# Fitting a Helical Minibinder to an LptE Family Protein

A binder for this site had to cover nonpolar proline, leucine and valine side chains that lay among acidic groups and exposed backbone. The chemical problem was to exclude water from the former without leaving the latter short of polar partners. The target was an LptE family protein from a Flavobacteriales bacterium, and the binder was a 63-residue miniprotein that met it with two helices.

Target sequence: MIWRTEQATGHGPRATGHGPQASDRSSLRPAVWGLLLSLVPLSCHVHYGTSGGEVPAGAKTISVALFDARAPLCTPQSAQTFTETLRDLLQAQTPLNLTREEGDLQYEGAIIAFDVQPVSIQANETAALNRLTITVSVRYTNTLEPAKNAEFSASRFADYSSTQDLVSVETQLVGDISKQLAQDIFDKSLGNW

Starting binder sequence: SREERLAMILEMMEEARRFFEDFGRQIAQVPPGSEERQLMERNFRELMARAMQRFADMFEELQ

The two are predicted to dock like this:
């Protein structure tokens, strides 16, 4: 047997070098579009200004009603988790006091979607992802500046392994999604106008 | 009121019916025996069981 195929079952087949020396071939096409570079300055970092929101002058209180579990698959516990997450964020991000009564700023609404759909992103036949999507409908009332009243929706999702039951991961997923939804609600109600 | 809560429950049941009909149609479009269809069918059964339990609980609370 003059030739043998190598059965390299180890890591890395060979390291003939590092350092990409492909510069000697980069000039085959001189048509390099500089337009691609003009989009690089669009950074995603937030401009620093206020503490992340504009609280109306004279506002002292915020109220957040318990959101209704209007989605058929949404549990009351998930609605409560979301509602408390929104309350916590508003309390942390504003100088306002939470109240059980109708506050100067009022949030109310419902969870209107609680959907789980598989996501086809795996080439491996033994693993796939499921996507939990939560959508909320929000009514924001600004009793001091009624022109700033708003009705809007927000939607966020989280993915989880198809090998996990929703019940086993739901508390964490709902918590994570609720933080994102709460931030969206804050931005749409008290953010940049 | 009890009547308003009953009306809300019935509306949610109708929404659930439409959701499961649509989900069933999506499953029917996926080749039988495929891994994707098996995952969708498992998800359908889990969601159906949850919906049934949710409505049972809501009717019990209505009393």
């Amino acid at each position: 047997m003059i030739w043998r195929t190598e059965q390299a079952t180890g890591h890395g087949p060979r390291a003939t070098g590092h350092g990409p020396q492909a510069s000697d071939r980069s000039s085959l096409r001189p048509a390099v579009w500089g337009l691609l570079l003009s989009l690089v300055p669009l950074s995603c970092h937030v401009h620093y200004g206020t503490s992340g929101g504009e609280v109306p002058a004279g506002a002292k209180t915020i109220s957040v009603a318990l959101f209704d579990a209007r989605a058929p698959l949404c549990t009351p516990q998930s609605a409560q988790t979301f509602t408390e997450t929104l309350r916590d964020l508003l309390q942390a991000q504003t100088p306002l006091n939470l109240t059980r009564e109708e506050g100067d700023l009022q949030y109310e609404g419902a969870i209107i979607a609680f959907d789980v759909q598989p996501v086809s992103i795996q080439a491996n036949e033994t693993a796939a992802l499921n996507r939990l999507t939560i959508t909320v409908s929000v009514r924001y009332t600004n009793t001091l500046e009624p022109a700033k009243n708003a009705e809007f929706s927000a939607s966020r999702f989280a993915d989880y392994s198809s090998t996990q039951d929703l019940v086993s991961v739901e508390t964490q997923l709902v918590g994570d999604i609720s933080k994102q939804l709460a931030q969206d609600i804050f931005d749409k109600s008290l953010g940049n106008w | 009121s009890r009547e308003e809560r009953l009306a809300m429950i019935l509306e949610m049941m109708e929404e659930a019916r439409r959701f499961f009909e649509d989900f069933g149609r999506q499953i029917a479009q996926v080749p039988p025996g495929s891994e994707e269809r098996q995952l969708m069918e498992r998800n359908f059964r889990e969601l159906m069981a949850r919906a049934m339990q949710r409505f049972a609980d809501m009717f019990e609370e209505l009393q």

All structures and binding outcomes here came from calculation, not from experiment. Each variant was made from the best design so far, called the template. Residues numbered up to 63 below belong to the binder, and higher numbers to the target.

At the start, the binder's first helix lay against the target loop bearing Arg70, Pro72 and Leu73. Its second helix hydrogen bonded to that loop and reached Val116 and Pro118 on a target strand.

## 1. Met58Leu

Met58, in the binder's second helix, had no persistent contact with the target. Replacing it with leucine brought a large predicted gain, and the variant became the template.

Leu58 also stayed clear of the target. Elsewhere, binder Glu15 approached the like-charged target Asp115, and binder Arg54 lost its hydrogen bond to the Ala71 backbone. These changes did not explain the gain, which may have come from better packing within the binder.

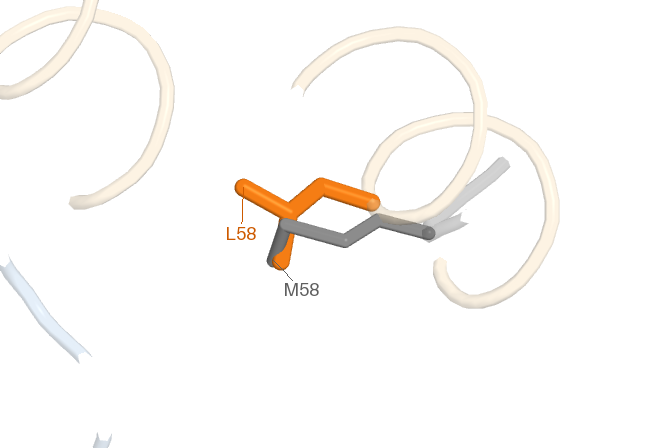
Met58Leu is shown with the old side chain gray and the new one orange; target residues, blue in other close-ups, are too distant to appear. Throughout, dashed lines are the polar contacts of just the one model drawn; the description keeps to bonds found in a majority of the models.

## 2. Glu11Met/Arg54Val

Glu11, in the first helix, made no lasting target contact, whereas Arg54, in the second, hydrogen bonded to the backbone of target Ala69 and Cys74 and rested against Pro76. Computed binding went down sharply, and the template was kept.

The model could not place this variant reliably. Valine cannot donate side-chain hydrogen bonds, so loss of the arginine was a plausible cause, although the substitutions were not tested separately.

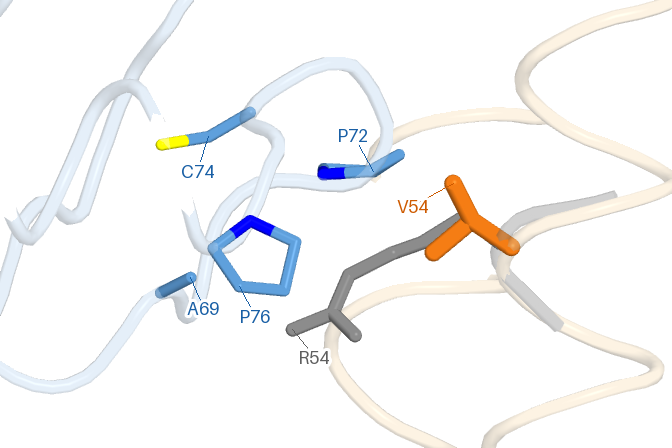
Arg54Val is shown near target Ala69, Pro72, Cys74 and Pro76, with the variant superimposed on the template's pose.

## 3. Glu46Met/Phe55His

In the second helix, Glu46 lay against target Asp165, despite their like charges, and hydrogen bonded to the Leu166 backbone. Binder Phe55 covered target Pro72. The calculation strongly disfavored the pair of substitutions, and both were dropped.

Met46 still touched Asp165 but lacked the hydrogen bond. His55 only grazed Pro72, which also lost contact with binder Met12 and Glu15. Any relief of charge repulsion was apparently outweighed by these losses.

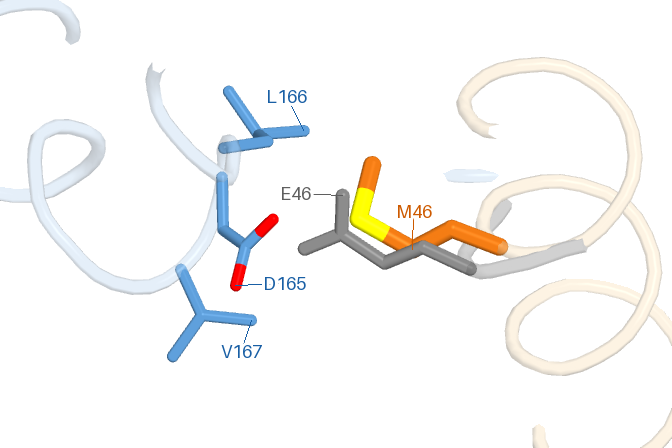
Glu46Met is shown beside target Asp165, Leu166 and Val167.

## 4. Met12Trp

Met12, in the first helix, nestled against target Arg70 and Pro72. With tryptophan there, the design was far less likely to bind, by the model, and methionine was retained.

No dependable bound arrangement emerged. The rigid indole ring was perhaps too bulky for a space to which flexible methionine could adapt.

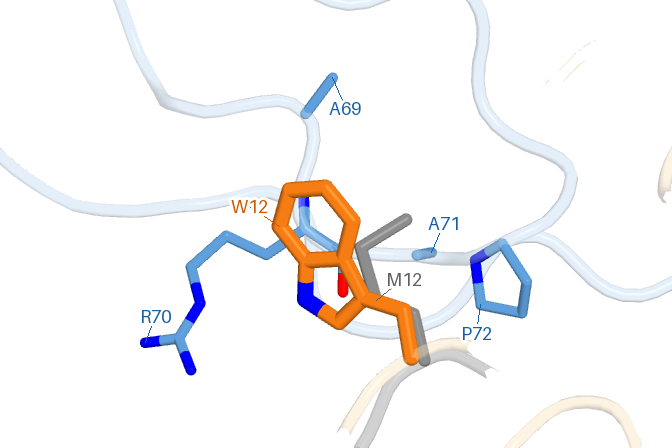
Met12Trp is shown with target Ala69, Arg70, Ala71 and Pro72.

## 5. Glu15Tyr

Glu15, in the first helix, touched target Pro72 and held its negative charge near Asp115. Tyrosine raised computed binding greatly, and this variant became the template.

Tyr15 kept the Pro72 contact while lying against Asp115 and hydrogen bonding to it. The likely benefit was the exchange of a repelling carboxylate for a neutral hydrogen bond donor, carried on a ring well suited to covering proline.

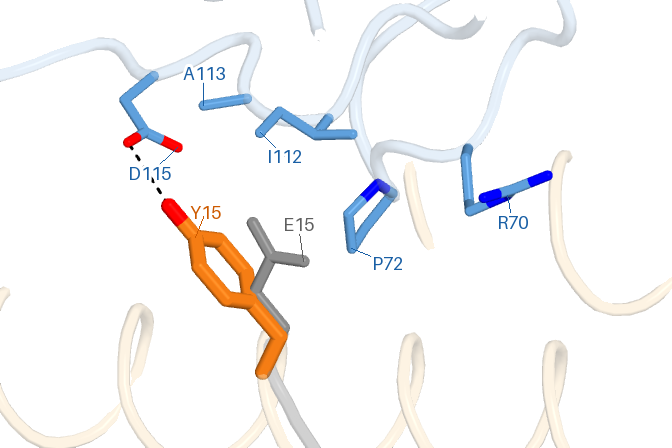
Glu15Tyr is shown among target Arg70, Pro72, Ile112, Ala113 and Asp115.

## 6. Phe19Asp/Arg42Lys

Phe19, in the first helix, contacted target Leu73 and Val116, while Arg42, in the second, formed a salt bridge with target Asp165. The result was a predicted loss, so the template stood.

Lys42 preserved the salt bridge. Asp19 made a backbone hydrogen bond to target Gln117 but brought negative charge near Asp115. Although contacts appeared elsewhere, binder Glu46 lost its backbone bonds to Leu166 and Val167, and Arg54 left Pro76. Charge repulsion may have shifted the interface, but a contribution from the lysine could not be excluded.

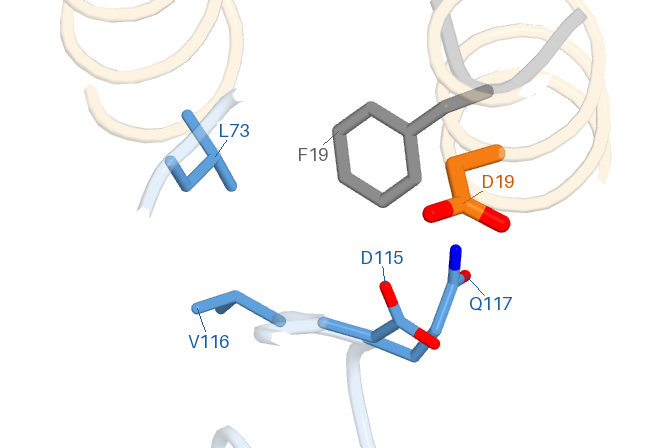
Phe19Asp is shown with target Leu73, Asp115, Val116 and Gln117.

## 7. Ala49Gly

Ala49 sat in the second helix without a regular target partner. Glycine was heavily disfavored by the calculation and was not carried forward.

Gly49 found no partner either, and the distant hydrogen bond from binder Gln26 to target Gln117 disappeared. Because glycine supports helices much less well than alanine, it probably loosened the scaffold beneath the contacting residues.

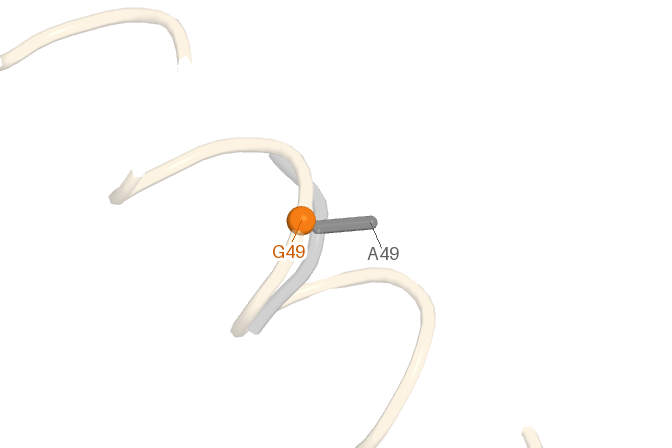
Ala49Gly is shown with no target residue near enough to draw.

## 8. Ala56Lys

Ala56, farther along the second helix, also lacked a stable target contact. Computed binding was essentially unchanged by lysine, and the template remained.

Lys56 did not engage the target. Lysine is comfortable in helices, and its charge could presumably stay in water.

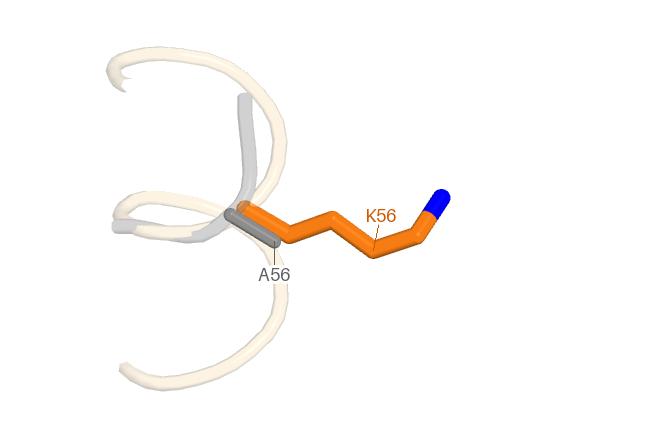
Ala56Lys is shown without any nearby target residue.

## 9. Asn43Leu/Asp57Asn

In the second helix, Asn43 only brushed target Val116, Asn130 and Tyr160, and Asp57 had no consistent contact. This variant was more likely to bind, by the model, and both substitutions entered the template.

Leu43 settled against target Val116 and Pro118, while Asn57 remained outside the interface. Binder Leu39 gained contact with Ser162, although Met12 left Ala71 and Phe19 left Val116. Matching leucine to a nonpolar patch seemed the likeliest explanation, but its effect was not isolated.

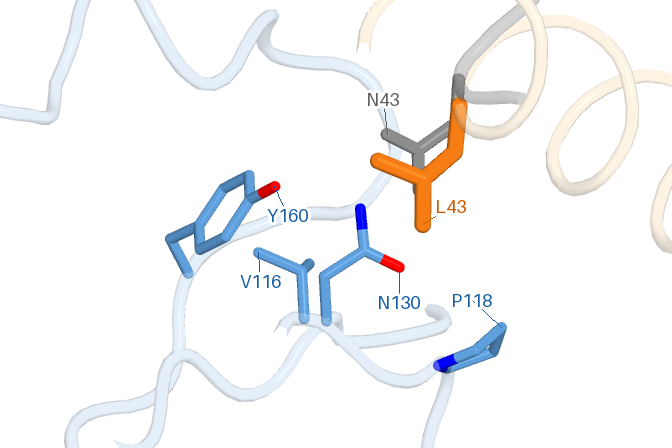
Asn43Leu is shown with target Val116, Pro118, Asn130 and Tyr160.

## 10. Phe19Ser

Binder Phe19 now rested on target Leu73 alone. The calculation showed no clear preference between it and serine, so phenylalanine stayed.

Ser19 had no sustained target contact, and binder Arg54 slipped off Pro76. The ring evidently contributed little in this template, suggesting that the loss in variant 6 involved more than its removal.

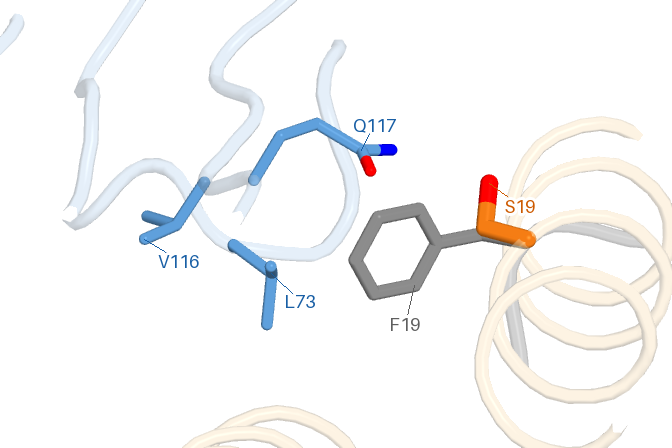
Phe19Ser is shown near target Leu73, Val116 and Gln117.

## 11. Phe59Leu/Glu61Asp

Phe59 and Glu61 lay near the end of the second helix, neither in regular contact with the target. Predicted binding held about level, and neither substitution was adopted.

The new residues were likewise outside the interface. Each preserved its predecessor's nonpolar or acidic character, which may explain the tolerance.

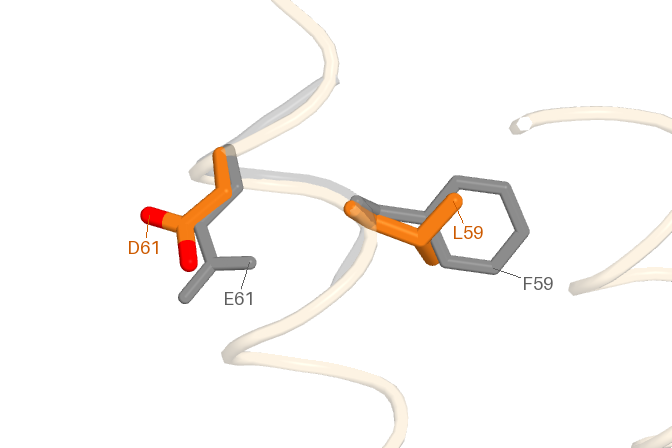
Phe59Leu/Glu61Asp is shown with no target residue in drawing range.

## 12. Arg54Tyr/Phe55Gln

Binder Arg54 hydrogen bonded to the backbone of target Ala69 and Cys74 and touched Pro76, while its neighbor Phe55 met Pro72. Computed binding went down, and the variant was set aside.

Tyr54 merely skimmed the loop, without those hydrogen bonds, and Gln55 made no lasting contact. Binder Phe19 also left Leu73, though Met12 regained Ala71. Together with variant 2, this suggested that the loop's backbone carbonyls suited arginine, but each test included a second substitution.

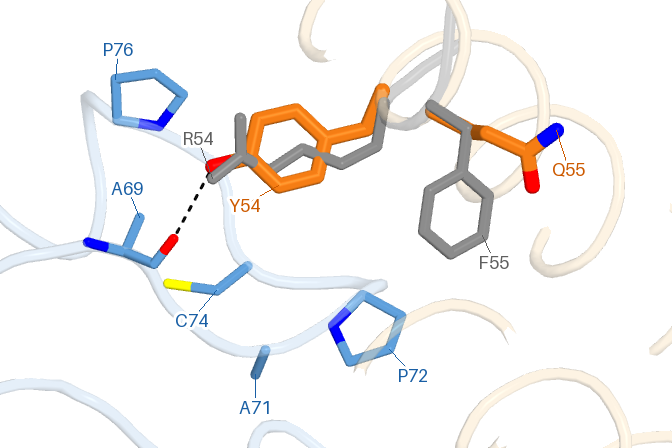
Arg54Tyr/Phe55Gln is shown with target Ala69, Ala71, Pro72, Cys74 and Pro76, the old binder superimposed on the new pose.

## 13. Phe19Val

Binder Phe19, still against target Leu73, was exchanged for a smaller nonpolar residue. There was no appreciable predicted gain or loss, and the template was kept.

Val19 did not maintain contact with the target. Its agreement with the serine result strengthened the inference that this contact with Leu73 was dispensable.

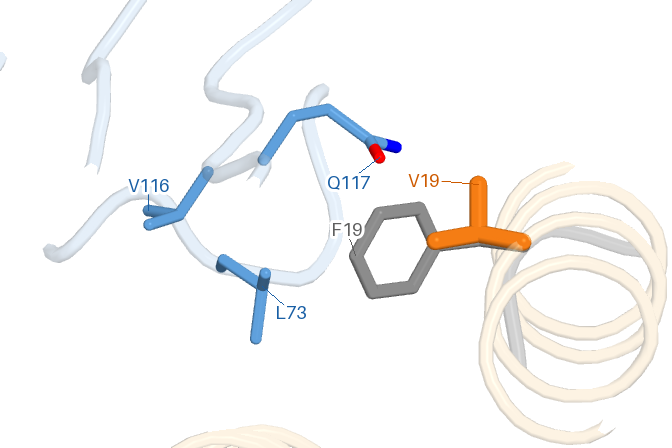
Phe19Val is shown beside target Leu73, Val116 and Gln117.

## 14. Leu39Arg/Leu43Phe

In the second helix, Leu39 touched target Ser162, and Leu43 covered Val116 and Pro118. Enlarging both was disfavored by the calculation, so the leucines remained.

Arg39 made only glancing contact with target Ala128 and Ser162. Phe43 kept Val116 but traded Pro118 for Asn130. Binder Arg42 lost its salt bridge to Asp165, and Glu46 moved away from that residue too. One or both larger side chains may have pushed this stretch of helix out of position.

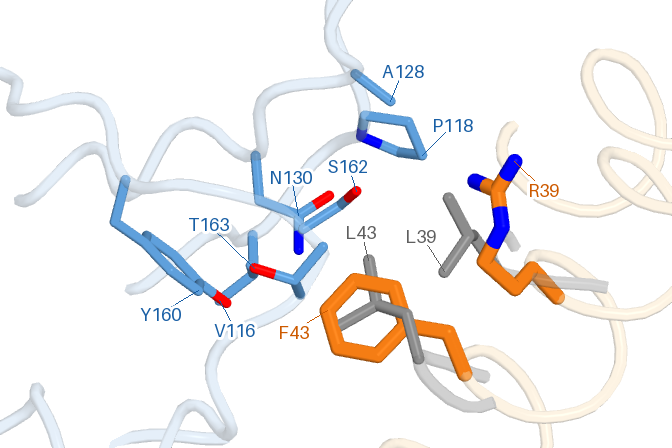
Leu39Arg/Leu43Phe is shown with target residues including Val116, Pro118, Ala128, Asn130 and Ser162.

## 15. Tyr15Glu/Phe23Leu

In the first helix, Tyr15 lay against target Pro72 and Asp115, hydrogen bonding to the latter, and Phe23 touched Pro118. The variant was about as likely to bind as the template, by the model, and did not replace it.

Glu15 retained only Pro72, while Leu23 kept Pro118. Binder Phe19 gained Val116, but Arg54 and Phe55 lost their proline contacts. Given variant 5, the contacts did not explain this tolerance. Leu23 or the substitutions from variant 9 may have compensated for the tyrosine.

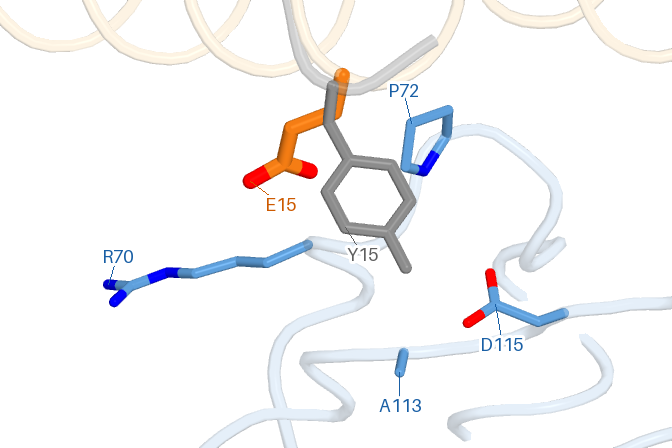
Tyr15Glu is shown with target Arg70, Pro72, Ala113 and Asp115.

## 16. Arg50Lys/Phe55Met

Arg50, in the second helix, formed a salt bridge with target Glu170, leaned on Leu73 and Leu166, and hydrogen bonded to the Leu73 backbone. Binder Phe55 covered Pro72. Computed binding scarcely moved, leaving the template in place.

Lys50 kept all of these interactions except the hydrogen bond, and Met55 still covered Pro72. A long cationic side chain and a nonpolar one, respectively, appeared sufficient.

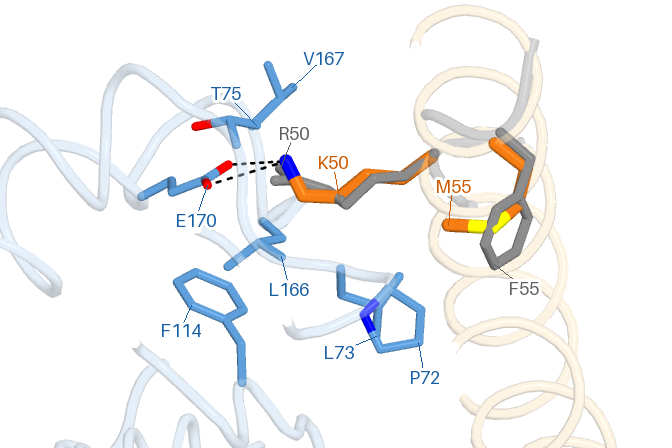
Arg50Lys/Phe55Met is shown with target residues including Pro72, Leu73, Leu166 and Glu170.

## 17. Leu43Ile/Glu46Asn

Binder Leu43 sat on target Val116 and Pro118. Binder Glu46 contacted Asp165 and Leu166 and hydrogen bonded to the backbone of Leu166 and Val167. A predicted loss followed, and both substitutions were discarded.

Ile43 hardly reached Pro118 and Asn130, and Asn46 only brushed Asp165. Isoleucine branches closer to the backbone than leucine, and asparagine is shorter than glutamate and uncharged, so poorer reach at either position could have been responsible.

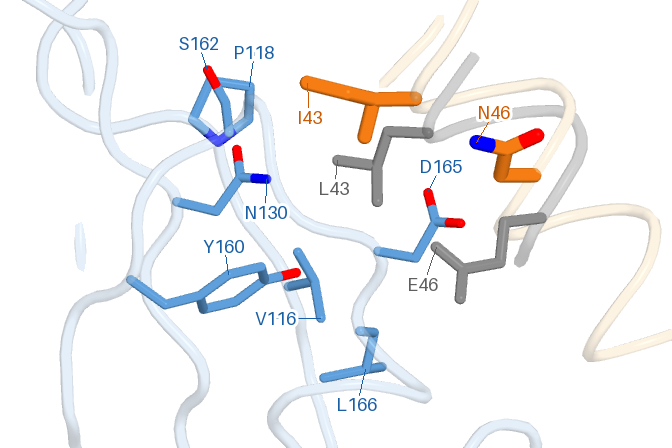
Leu43Ile/Glu46Asn is shown with target residues including Val116, Pro118, Asn130, Asp165 and Leu166.

## 18. Leu47Ile

Leu47, in the second helix, spanned target Leu73 and Val116. Isoleucine was neither clearly favored nor disfavored by the calculation, and leucine was retained.

Ile47 kept only Leu73. Binder Phe19 moved from Leu73 to Gln117, while Met12 gained Ala71 and Leu43 gained Asn130. These adjustments may have offset the lost packing.

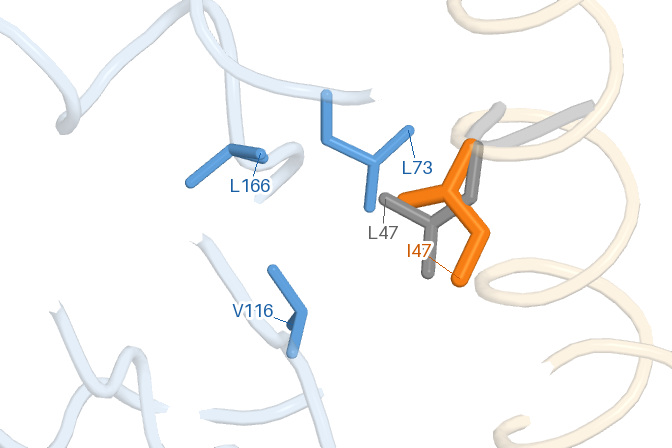
Leu47Ile is shown with target Leu73, Val116 and Leu166.

## The resulting design and the target's preferences

The best design was variant 9, which carried Glu15Tyr/Asn43Leu/Asp57Asn/Met58Leu relative to the start. Its computed binding was far better than that of the starting design, and its interface was predicted with confidence.

Final binder sequence: SREERLAMILEMMEYARRFFEDFGRQIAQVPPGSEERQLMERLFRELMARAMQRFANLFEELQ

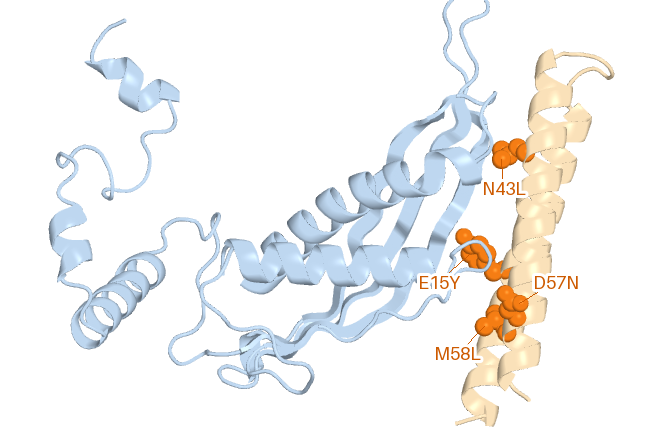
The whole final complex is shown with the target pale blue, the binder pale orange and the side chains that differ from the start as orange spheres.

At the target loop around Pro72, the predictions favored methionine over tryptophan at binder position 12, arginine at 54 to bond with the backbone, and a nonpolar residue such as phenylalanine or methionine at 55. Along the target strand, they favored leucine at 43, over Val116 and Pro118, and tyrosine at 15, beside Asp115, although the tyrosine's advantage depended on context. Near target Asp165 to Glu170, they favored glutamate at 46 for backbone hydrogen bonding and accepted arginine or lysine at 50 for the salt bridge. The evidence for positions 43, 46, 50, 54 and 55 came from paired substitutions and was therefore less certain.

Position 19 tolerated small neutral residues, and position 47 accepted isoleucine. Away from the interface, the calculation strongly preferred leucine to methionine at 58 and alanine to glycine at 49, probably through effects on the binder's fold. The predictions thus argued against glycine in mid-helix and great bulk at 12 and, more tentatively, against an acid at 19, larger residues at 39 and 43, and removal of the side chains at 46 and 54 that held the target's backbone.